The target was the ATP-dependent Clp protease adapter protein ClpS from Planctomycetota.

Target sequence: MSVPQIAAPAKENEAARREKPRRAPRYRVLLHNDHVTPMDFVVAMLLRHFHKTEHEAQRLTWEAHTRKVSLIAVLPLEQAEFRVAQVHAIARPRKFPLTLTYEPEE

Starting nanobody, numbered sequentially along the chain: QVQLVESGGGLVQAGGSLRLSCAASERTSGIITMGWFRQAPGKEREFVAAIFWFSGDTDYADSVKGRFTISRDNNKNTISLQMNSLKPEDTAVYYCAALDFYVPKPREEDYQHWGQGTQVTVSS

Predicted starting complex, target first:
Amino acid sequence: MSVPQIAAPAKENEAARREKPRRAPRYRVLLHNDHVTPMDFVVAMLLRHFHKTEHEAQRLTWEAHTRKVSLIAVLPLEQAEFRVAQVHAIARPRKFPLTLTYEPEE
Amino acid sequence: QVQLVESGGGLVQAGGSLRLSCAASERTSGIITMGWFRQAPGKEREFVAAIFWFSGDTDYADSVKGRFTISRDNNKNTISLQMNSLKPEDTAVYYCAALDFYVPKPREEDYQHWGQGTQVTVSS
């Protein structure tokens, strides 16, 4: 195991099964509701780290609040990992439980 | 970047009201908090009120609670400060300020964009 960090398992490489066009496997990035993280902080994270418009960021934040989860992006693995890590690195020192996850697109 | 322009200052008698406005020349992506500060002659600039743009949550200095109301108008990129029951000690230059990041209790030094100020004078 040459990469002990968070990495997609080799046997879950879905890109290898596609005939065309070739592209990196994509991951659904999910925003999860919590009752502690301020709405304006969530919006700021979507604006800054996921490049949403103000309207989109507000809608996605509200969707997570009302439906417990919202799909905020579909990205290659490295981008999903990077942006989720950025947001968590900002949130955790502030004691915000804001949680983003990513999972393979099906 | 964004320019903030205050308006609505003037002279008013104690017990009167004024409404200040602050217009952003253009709303830049990422402005999260806007607020009002004031500076009386010979005193340091002090916090008056703030509004968190997306939630609409507000915060006020104790000295103005119940008398001043901050509000926003998303369609005009404008915030307002309704000042009621004015007192001579409210006399100051009032400054609009904006911050492009979330801070739960932003201090003066956290704000990144400032207007030129508008004079409010409350006569006895």
């Amino acid at each position: 195991m040459s990469v002990p960090q968070i990495a997609a398992p080799a046997k879950e490489n879905e890109a290898a099964r596609r005939e065309k066009p070739r592209r990196a496997p994509r991951y659904r990035v999910l925003l999860h509701n919590d009752h502690v993280t301020p709405m304006d902080f969530v919006v700021a994270m979507l604006l800054r780290h996921f490049h949403k418009t103000e309207h989109e960021a507000q809608r996605l934040t509200w969707e997570a609040h009302t439906r417990k989860v919202s799909l905020i992006a579909v990205l290659p693995l490295e981008q999903a990992e990077f942006r989720v890590a950025q947001v968590h690195a900002i949130a955790r020192p502030r004691k915000f439980p804001l949680t983003l996850t990513y999972e393979p697109e099906e | 970047q964004v320019q903030l322009v205050e308006s609505g200052g003037g002279l008013v008698q104690a017990g009167g009201s004024l409404r200040l406005s602050c217009a952003a020349s253009e709303r830049t992506s990422g402005i999260i908090t806007m607020g009002w500060f004031r500076q009386a002659p010979g005193k340091e600039r002090e916090f008056v009120a703030a509004i968190f743009w997306f939630s609409g949550d507000t915060d006020y200095a104790d000295s103005v609670k119940g008398r001043f109301t901050i509000s926003r108008d998303n369609n005009k990129n404008t915030i307002s400060l309704q000042m009621n029951s004015l007192k001579p000690e409210d006399t100051a230059v009032y400054y609009c300020a904006a911050l492009d990041f979330y801070v739960p209790k932003p201090r003066e030094e956290d704000y990144q964009h400032w207007g030129q100020g508008t004079q409010v004078t409350v006569s006895s």

All structures and binding effects described here are computed predictions, and experiments might show otherwise.

## Design 1

F54Y, in CDR2, was expected to bind about as well as the starting nanobody, which remained the incumbent. The added hydroxyl hydrogen-bonded to target Glu54, but contact with target Leu47 was lost, as was that between binder Phe101 and target Arg94. Gains and losses may have cancelled.

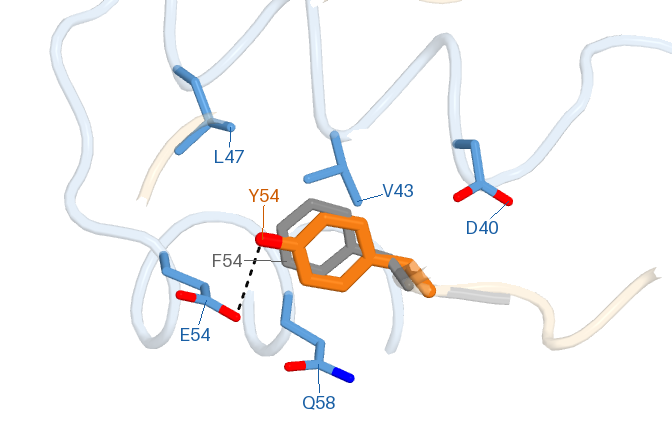
F54Y beside target Asp40, Val43, Leu47, Glu54 and Gln58, with the old side chain gray, the new one orange and target residues blue. Throughout, dashed lines are the polar contacts of just the one model drawn; only those that persist from model to model count as bonds in the text.

## Design 2

I32R+F54V+S55K was expected to be a much weaker binder, and no reliable complex emerged. In the incumbent, Ile32 of CDR1 rested on target Ala44, Phe54 covered target Val43 and Leu47, and Ser55 of CDR2 hydrogen-bonded to target Asp40. Long charged side chains and a smaller hydrophobe plausibly fitted poorly, though their effects could not be separated.

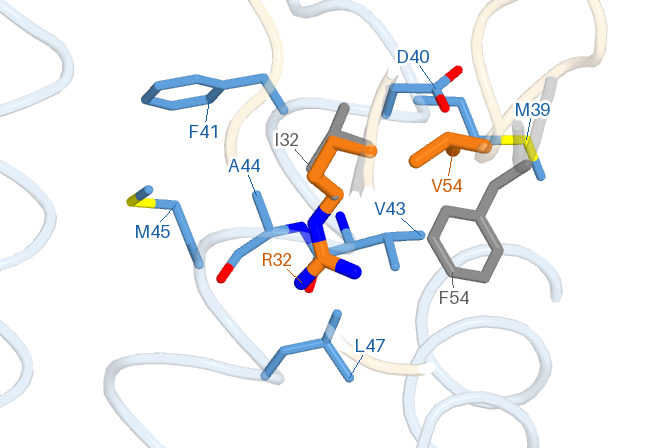
F54V and I32R overlaid on the incumbent's pose, near target Asp40, Val43, Ala44 and Leu47.

## Design 3

S29Y+T33I+F101D was expected to be a stronger binder and became the incumbent. In CDR3, Phe101 had lain against target Met45 and Arg94, whereas Asp101 formed a salt bridge with Arg94. Neither CDR1 swap made a persistent target contact. Charge pairing offered a likely explanation, although F101D was not tested alone.

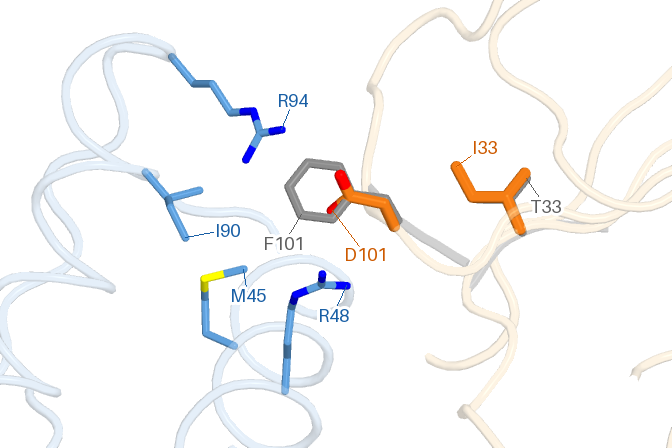
F101D and T33I, with target Met45, Arg48, Ile90 and Arg94.

## Design 4

With I31R+F52T+S55K, a weaker binder was expected. Ile31 had grazed target Glu54, but Arg31 found no steady partner. In CDR2, Thr52 kept the contact of Phe52 with target Asp40 and added a hydrogen bond. Lys55, despite its complementary charge, bonded to Asp40 only through the backbone. Losing the serine's side-chain bond may have outweighed the gains.

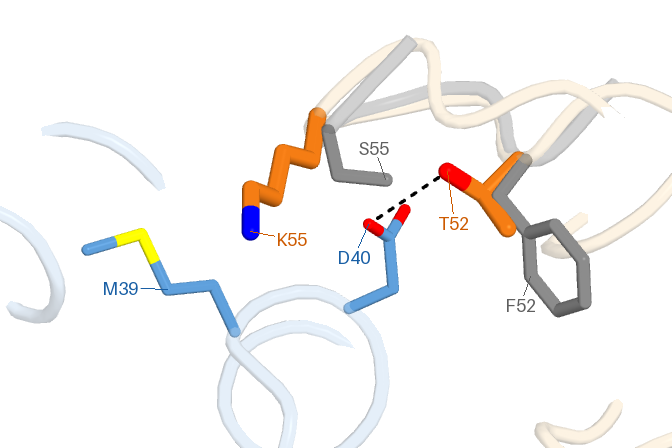
S55K and F52T beside target Met39 and Asp40.

## Design 5

F54Y, now made on design 3, again left expected binding essentially unchanged and was not retained. Tyr54 preserved the phenylalanine's contacts and hydrogen-bonded to target Glu54, while binder Asp100 gained a backbone hydrogen bond with target Arg48. These additions brought no evident benefit, suggesting that the shared ring mattered more than the hydroxyl.

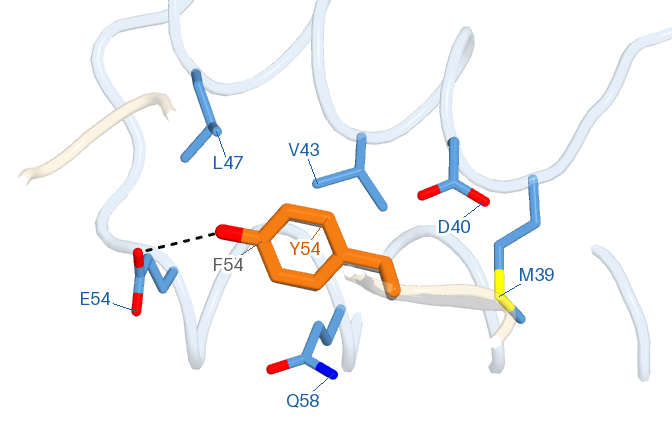
F54Y among target Asp40, Val43, Leu47, Glu54 and Gln58.

## Design 6

Y102S alone made for a much weaker expected binder, with no dependable pose. Tyr102 of CDR3 had nestled against target Pro38, Asp40, Phe41 and Phe96. Serine kept a hydroxyl but had no ring to cover this largely hydrophobic patch, which suggested that the ring served as an anchor.

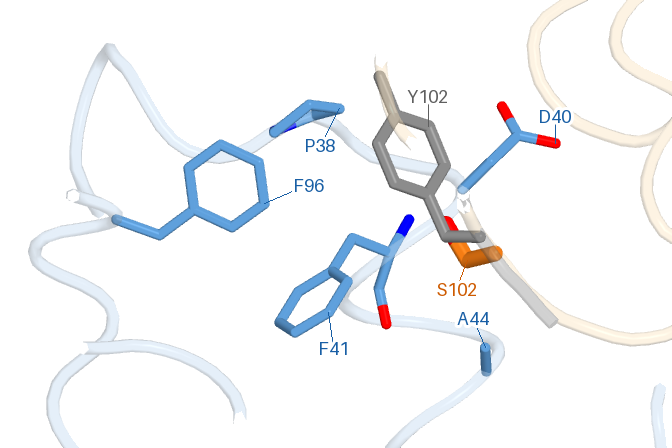
Y102S with target Pro38, Asp40, Phe41 and Phe96.

## Design 7

A much weaker binder was expected from I32Q+S55G+D101E, whose placement on the target was uncertain. The swaps put a polar amide where Ile32 had met target Ala44, removed the Ser55 hydroxyl that bonded to target Asp40, and lengthened the acid paired with target Arg94. Any of these could have contributed.

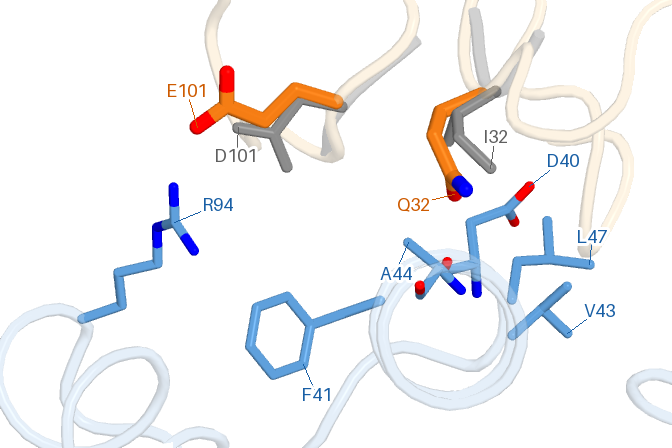
I32Q and D101E overlaid on the incumbent's pose, near target Ala44, Leu47 and Arg94.

## Design 8

R27H+I32L+S55D was expected to be a far weaker binder and gave no trustworthy complex. Arg27 of CDR1 had formed a salt bridge with target Glu54, which a shorter, mostly neutral histidine would struggle to maintain. Leu32 altered the shape facing target Ala44, and Asp55 probably introduced repulsion with target Asp40.

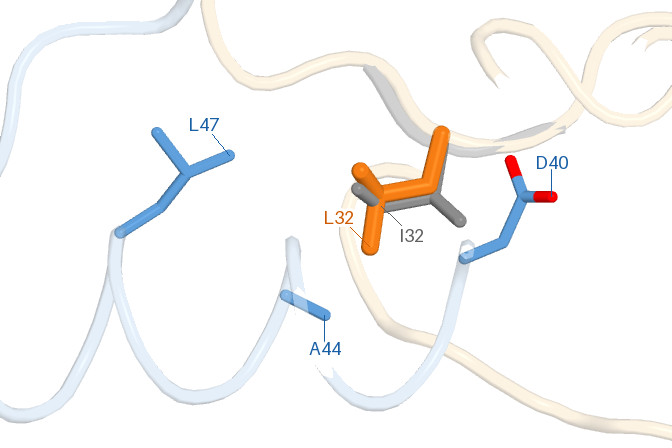
I32L overlaid on the incumbent's pose, near target Asp40, Ala44 and Leu47.

## Design 9

T28I+F54Y+Y102W yielded a stronger expected binder and replaced design 3 as the incumbent. Trp102 retained the tyrosine's contacts and also reached target Arg94, while the salt bridge of binder Asp101 moved from Arg94 to target Arg48. In CDR1, Ile28 only brushed target Glu54, but Tyr29 now hydrogen-bonded to the backbone of target Lys52. Tyr54 gave up contact with target Leu47 and Glu54, against which Tyr29 now lay. The broader indole and the engagement of Tyr29 were both plausible contributors, but no swap could be credited alone.

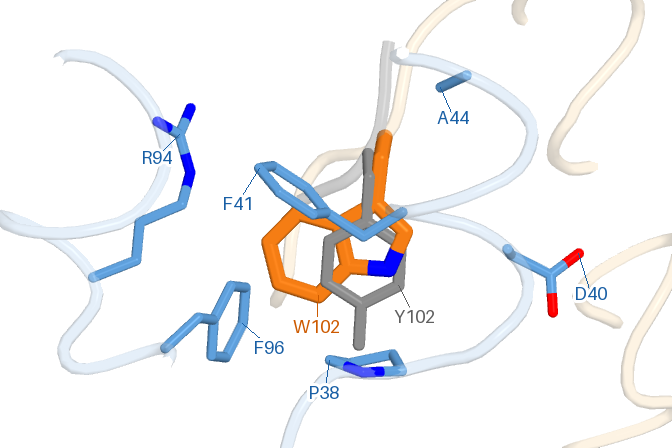
Y102W with target Pro38, Asp40, Phe41, Arg94 and Phe96.

## Design 10

For Y29S+Y54F+S55T, the expectation was a much weaker binder. Ser29 lost the tyrosine's hold on target Leu47, Lys52 and Glu54. Phe54 regained contact with Leu47 and Glu54, and Thr55 preserved the hydrogen bonds to target Asp40. With CDR2 still engaged, removal of Tyr29 seemed the likeliest cause, although a cost from the threonine could not be excluded.

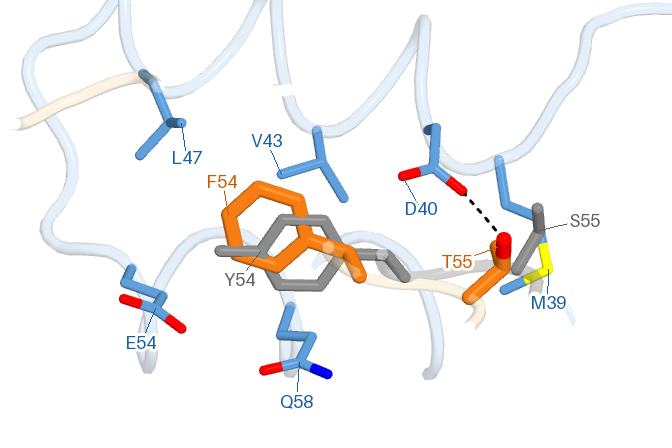
Y54F and S55T beside target Asp40, Val43, Leu47, Glu54 and Gln58.

## Design 11

W102M was expected to be a markedly weaker binder. Methionine still touched target Pro38 and Phe41 but no longer reached Asp40, Arg94 or Phe96. Binder Gly30 also lost its backbone hydrogen bond with target Glu54, and a restored salt bridge between binder Asp101 and target Arg94 did not compensate. Together with Y102S, this implied that the site needed a broad aromatic face, beyond hydrophobicity alone.

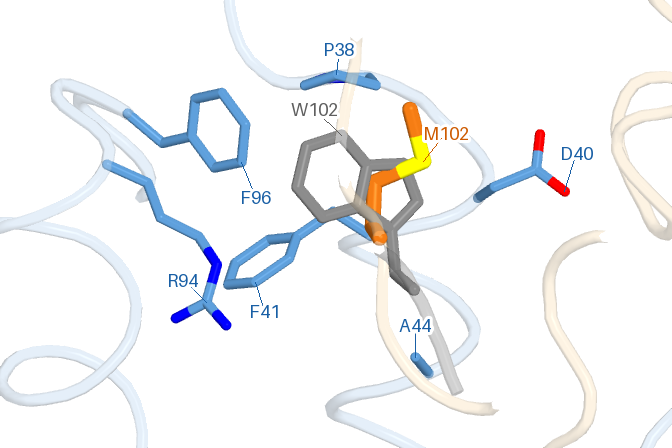
W102M with target Pro38, Asp40, Phe41, Arg94 and Phe96.

## Design 12

Y54F+S55T+D101F was expected to be a much weaker binder, and its binding mode was unresolved. Phe101 removed the charge that had paired with target Arg48, while Thr55 added a methyl group beside target Asp40. The CDR2 swaps were shared with design 10, so they too remained under suspicion, despite the earlier equivalence of phenylalanine and tyrosine at position 54.

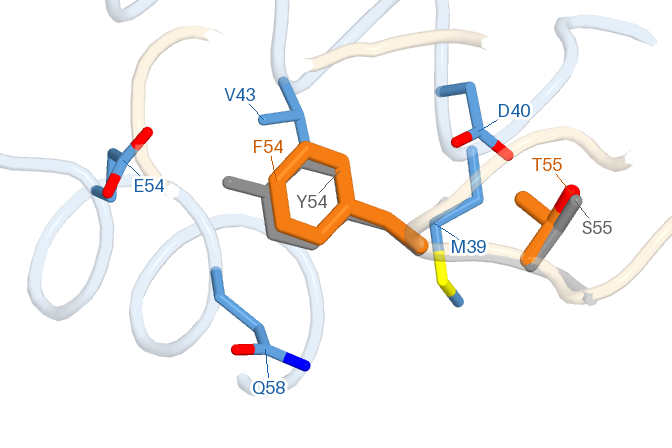
Y54F and S55T overlaid on the incumbent's pose, near target Asp40, Val43 and Gln58.

## Design 13

The single swap Y54K gave a far weaker expected binder that could not be placed reliably. Tyr54 had lain against target Val43 and Gln58. A flexible, charged lysine probably could not replace that flat surface, even with target Asp40 and Glu54 nearby.

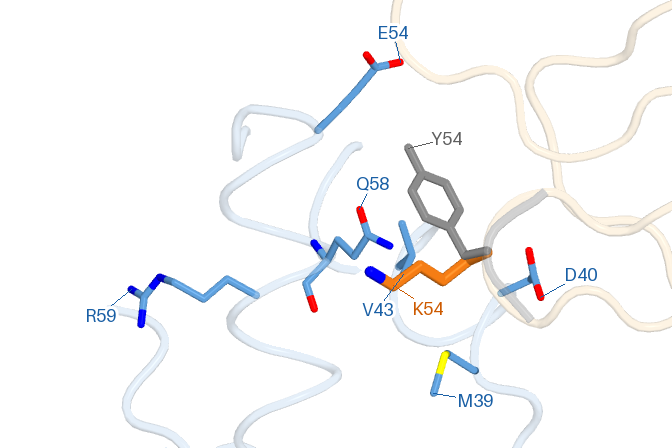
Y54K overlaid on the incumbent's pose, near target Asp40, Val43, Glu54 and Gln58.

## Design 14

Y54V was expected to be a much weaker binder. Valine kept the backbone hydrogen bond with target Asp40 and still touched target Val43 and Gln58, but binder Tyr29 and Gly30 both lost contact with target Glu54. The aromatic ring may therefore have helped seat CDR1 as well as covering the target.

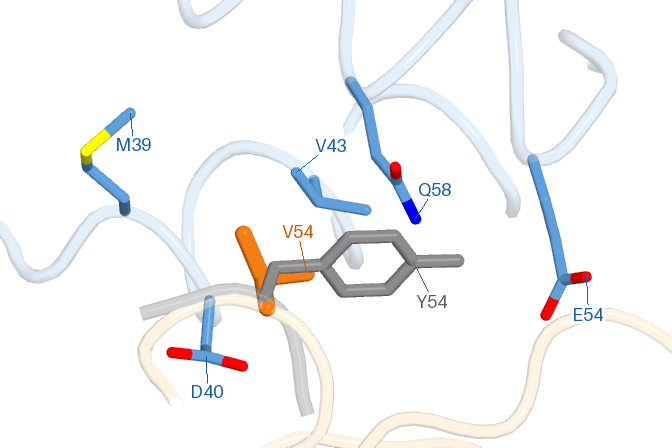
Y54V with target Asp40, Val43, Glu54 and Gln58.

## Design 15

D100S, in CDR3, was expected to be a stronger binder and became the incumbent. Asp100 had made only glancing contact with target Arg48, whereas Ser100 formed a backbone hydrogen bond with it. A small neutral residue may have let the loop settle better, though a similar bond had appeared in design 5 without benefit, so it was probably not the whole explanation.

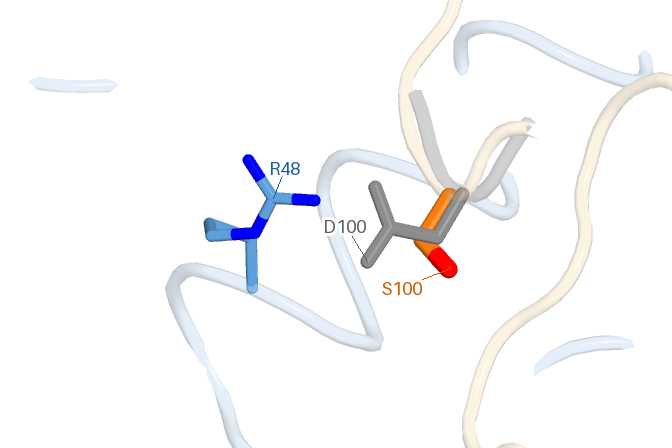
D100S beside target Arg48.

## Design 16

I32F+F52W+W102R produced a much weaker expected binder with no credible pose. Larger rings replaced Ile32 against target Ala44 and Phe52 against target Asp40, possibly crowding both sites. Arg102 exchanged the indole for a positive charge on a hydrophobic patch bordered by target Arg94. The earlier results at position 102 suggested that this swap could have been costly by itself.

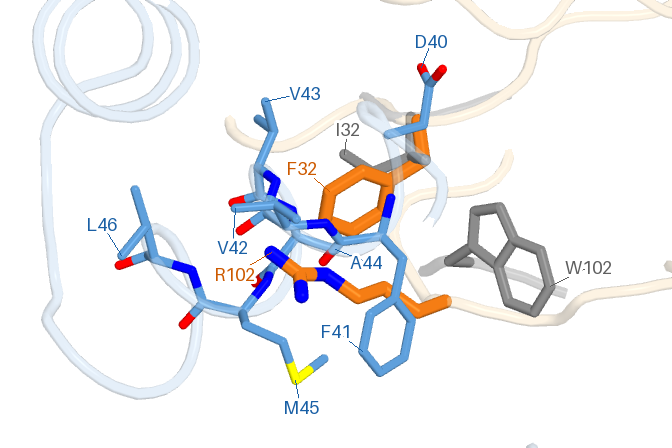
W102R and I32F overlaid on the incumbent's pose, near target Asp40, Phe41 and Ala44.

## Final design and target preferences

Design 15 was the best overall, carrying T28I+S29Y+T33I+F54Y+D100S+F101D+Y102W. It was expected to be a much stronger binder than the starting nanobody, and its interface was modelled with confidence.

Final sequence: QVQLVESGGGLVQAGGSLRLSCAASERIYGIIIMGWFRQAPGKEREFVAAIFWYSGDTDYADSVKGRFTISRDNNKNTISLQMNSLKPEDTAVYYCAALSDWVPKPREEDYQHWGQGTQVTVSS

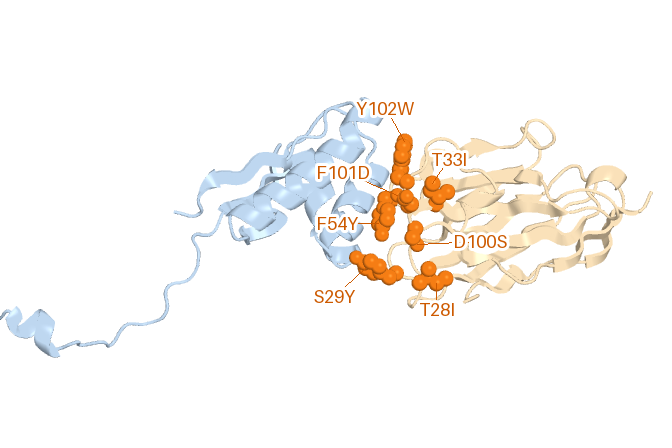
The final complex, with the target pale blue, the binder pale orange and side chains that differ from the start as orange spheres.

The predictions most clearly favored aromatic side chains at two binder positions: tryptophan or tyrosine at 102, over target Pro38, Phe41 and Phe96, and tyrosine or phenylalanine at 54, against target Val43 and Gln58. Target Asp40 was held by the backbone of binder residues 53 to 55 and the Ser55 hydroxyl, with Phe52 alongside. Serine was preferred to aspartate at binder position 100, next to target Arg48.

Support for Tyr29 near target Leu47 and Lys52, Ile32 on target Ala44, and Ser55 came only from combined swaps. The same held for Asp101, which paired with target arginines in earlier designs but had no steady contact in the final one. The predictions argued against non-aromatic replacements at 54 and 102 and, less directly, against altering Ile32 or putting charge or extra bulk at 55.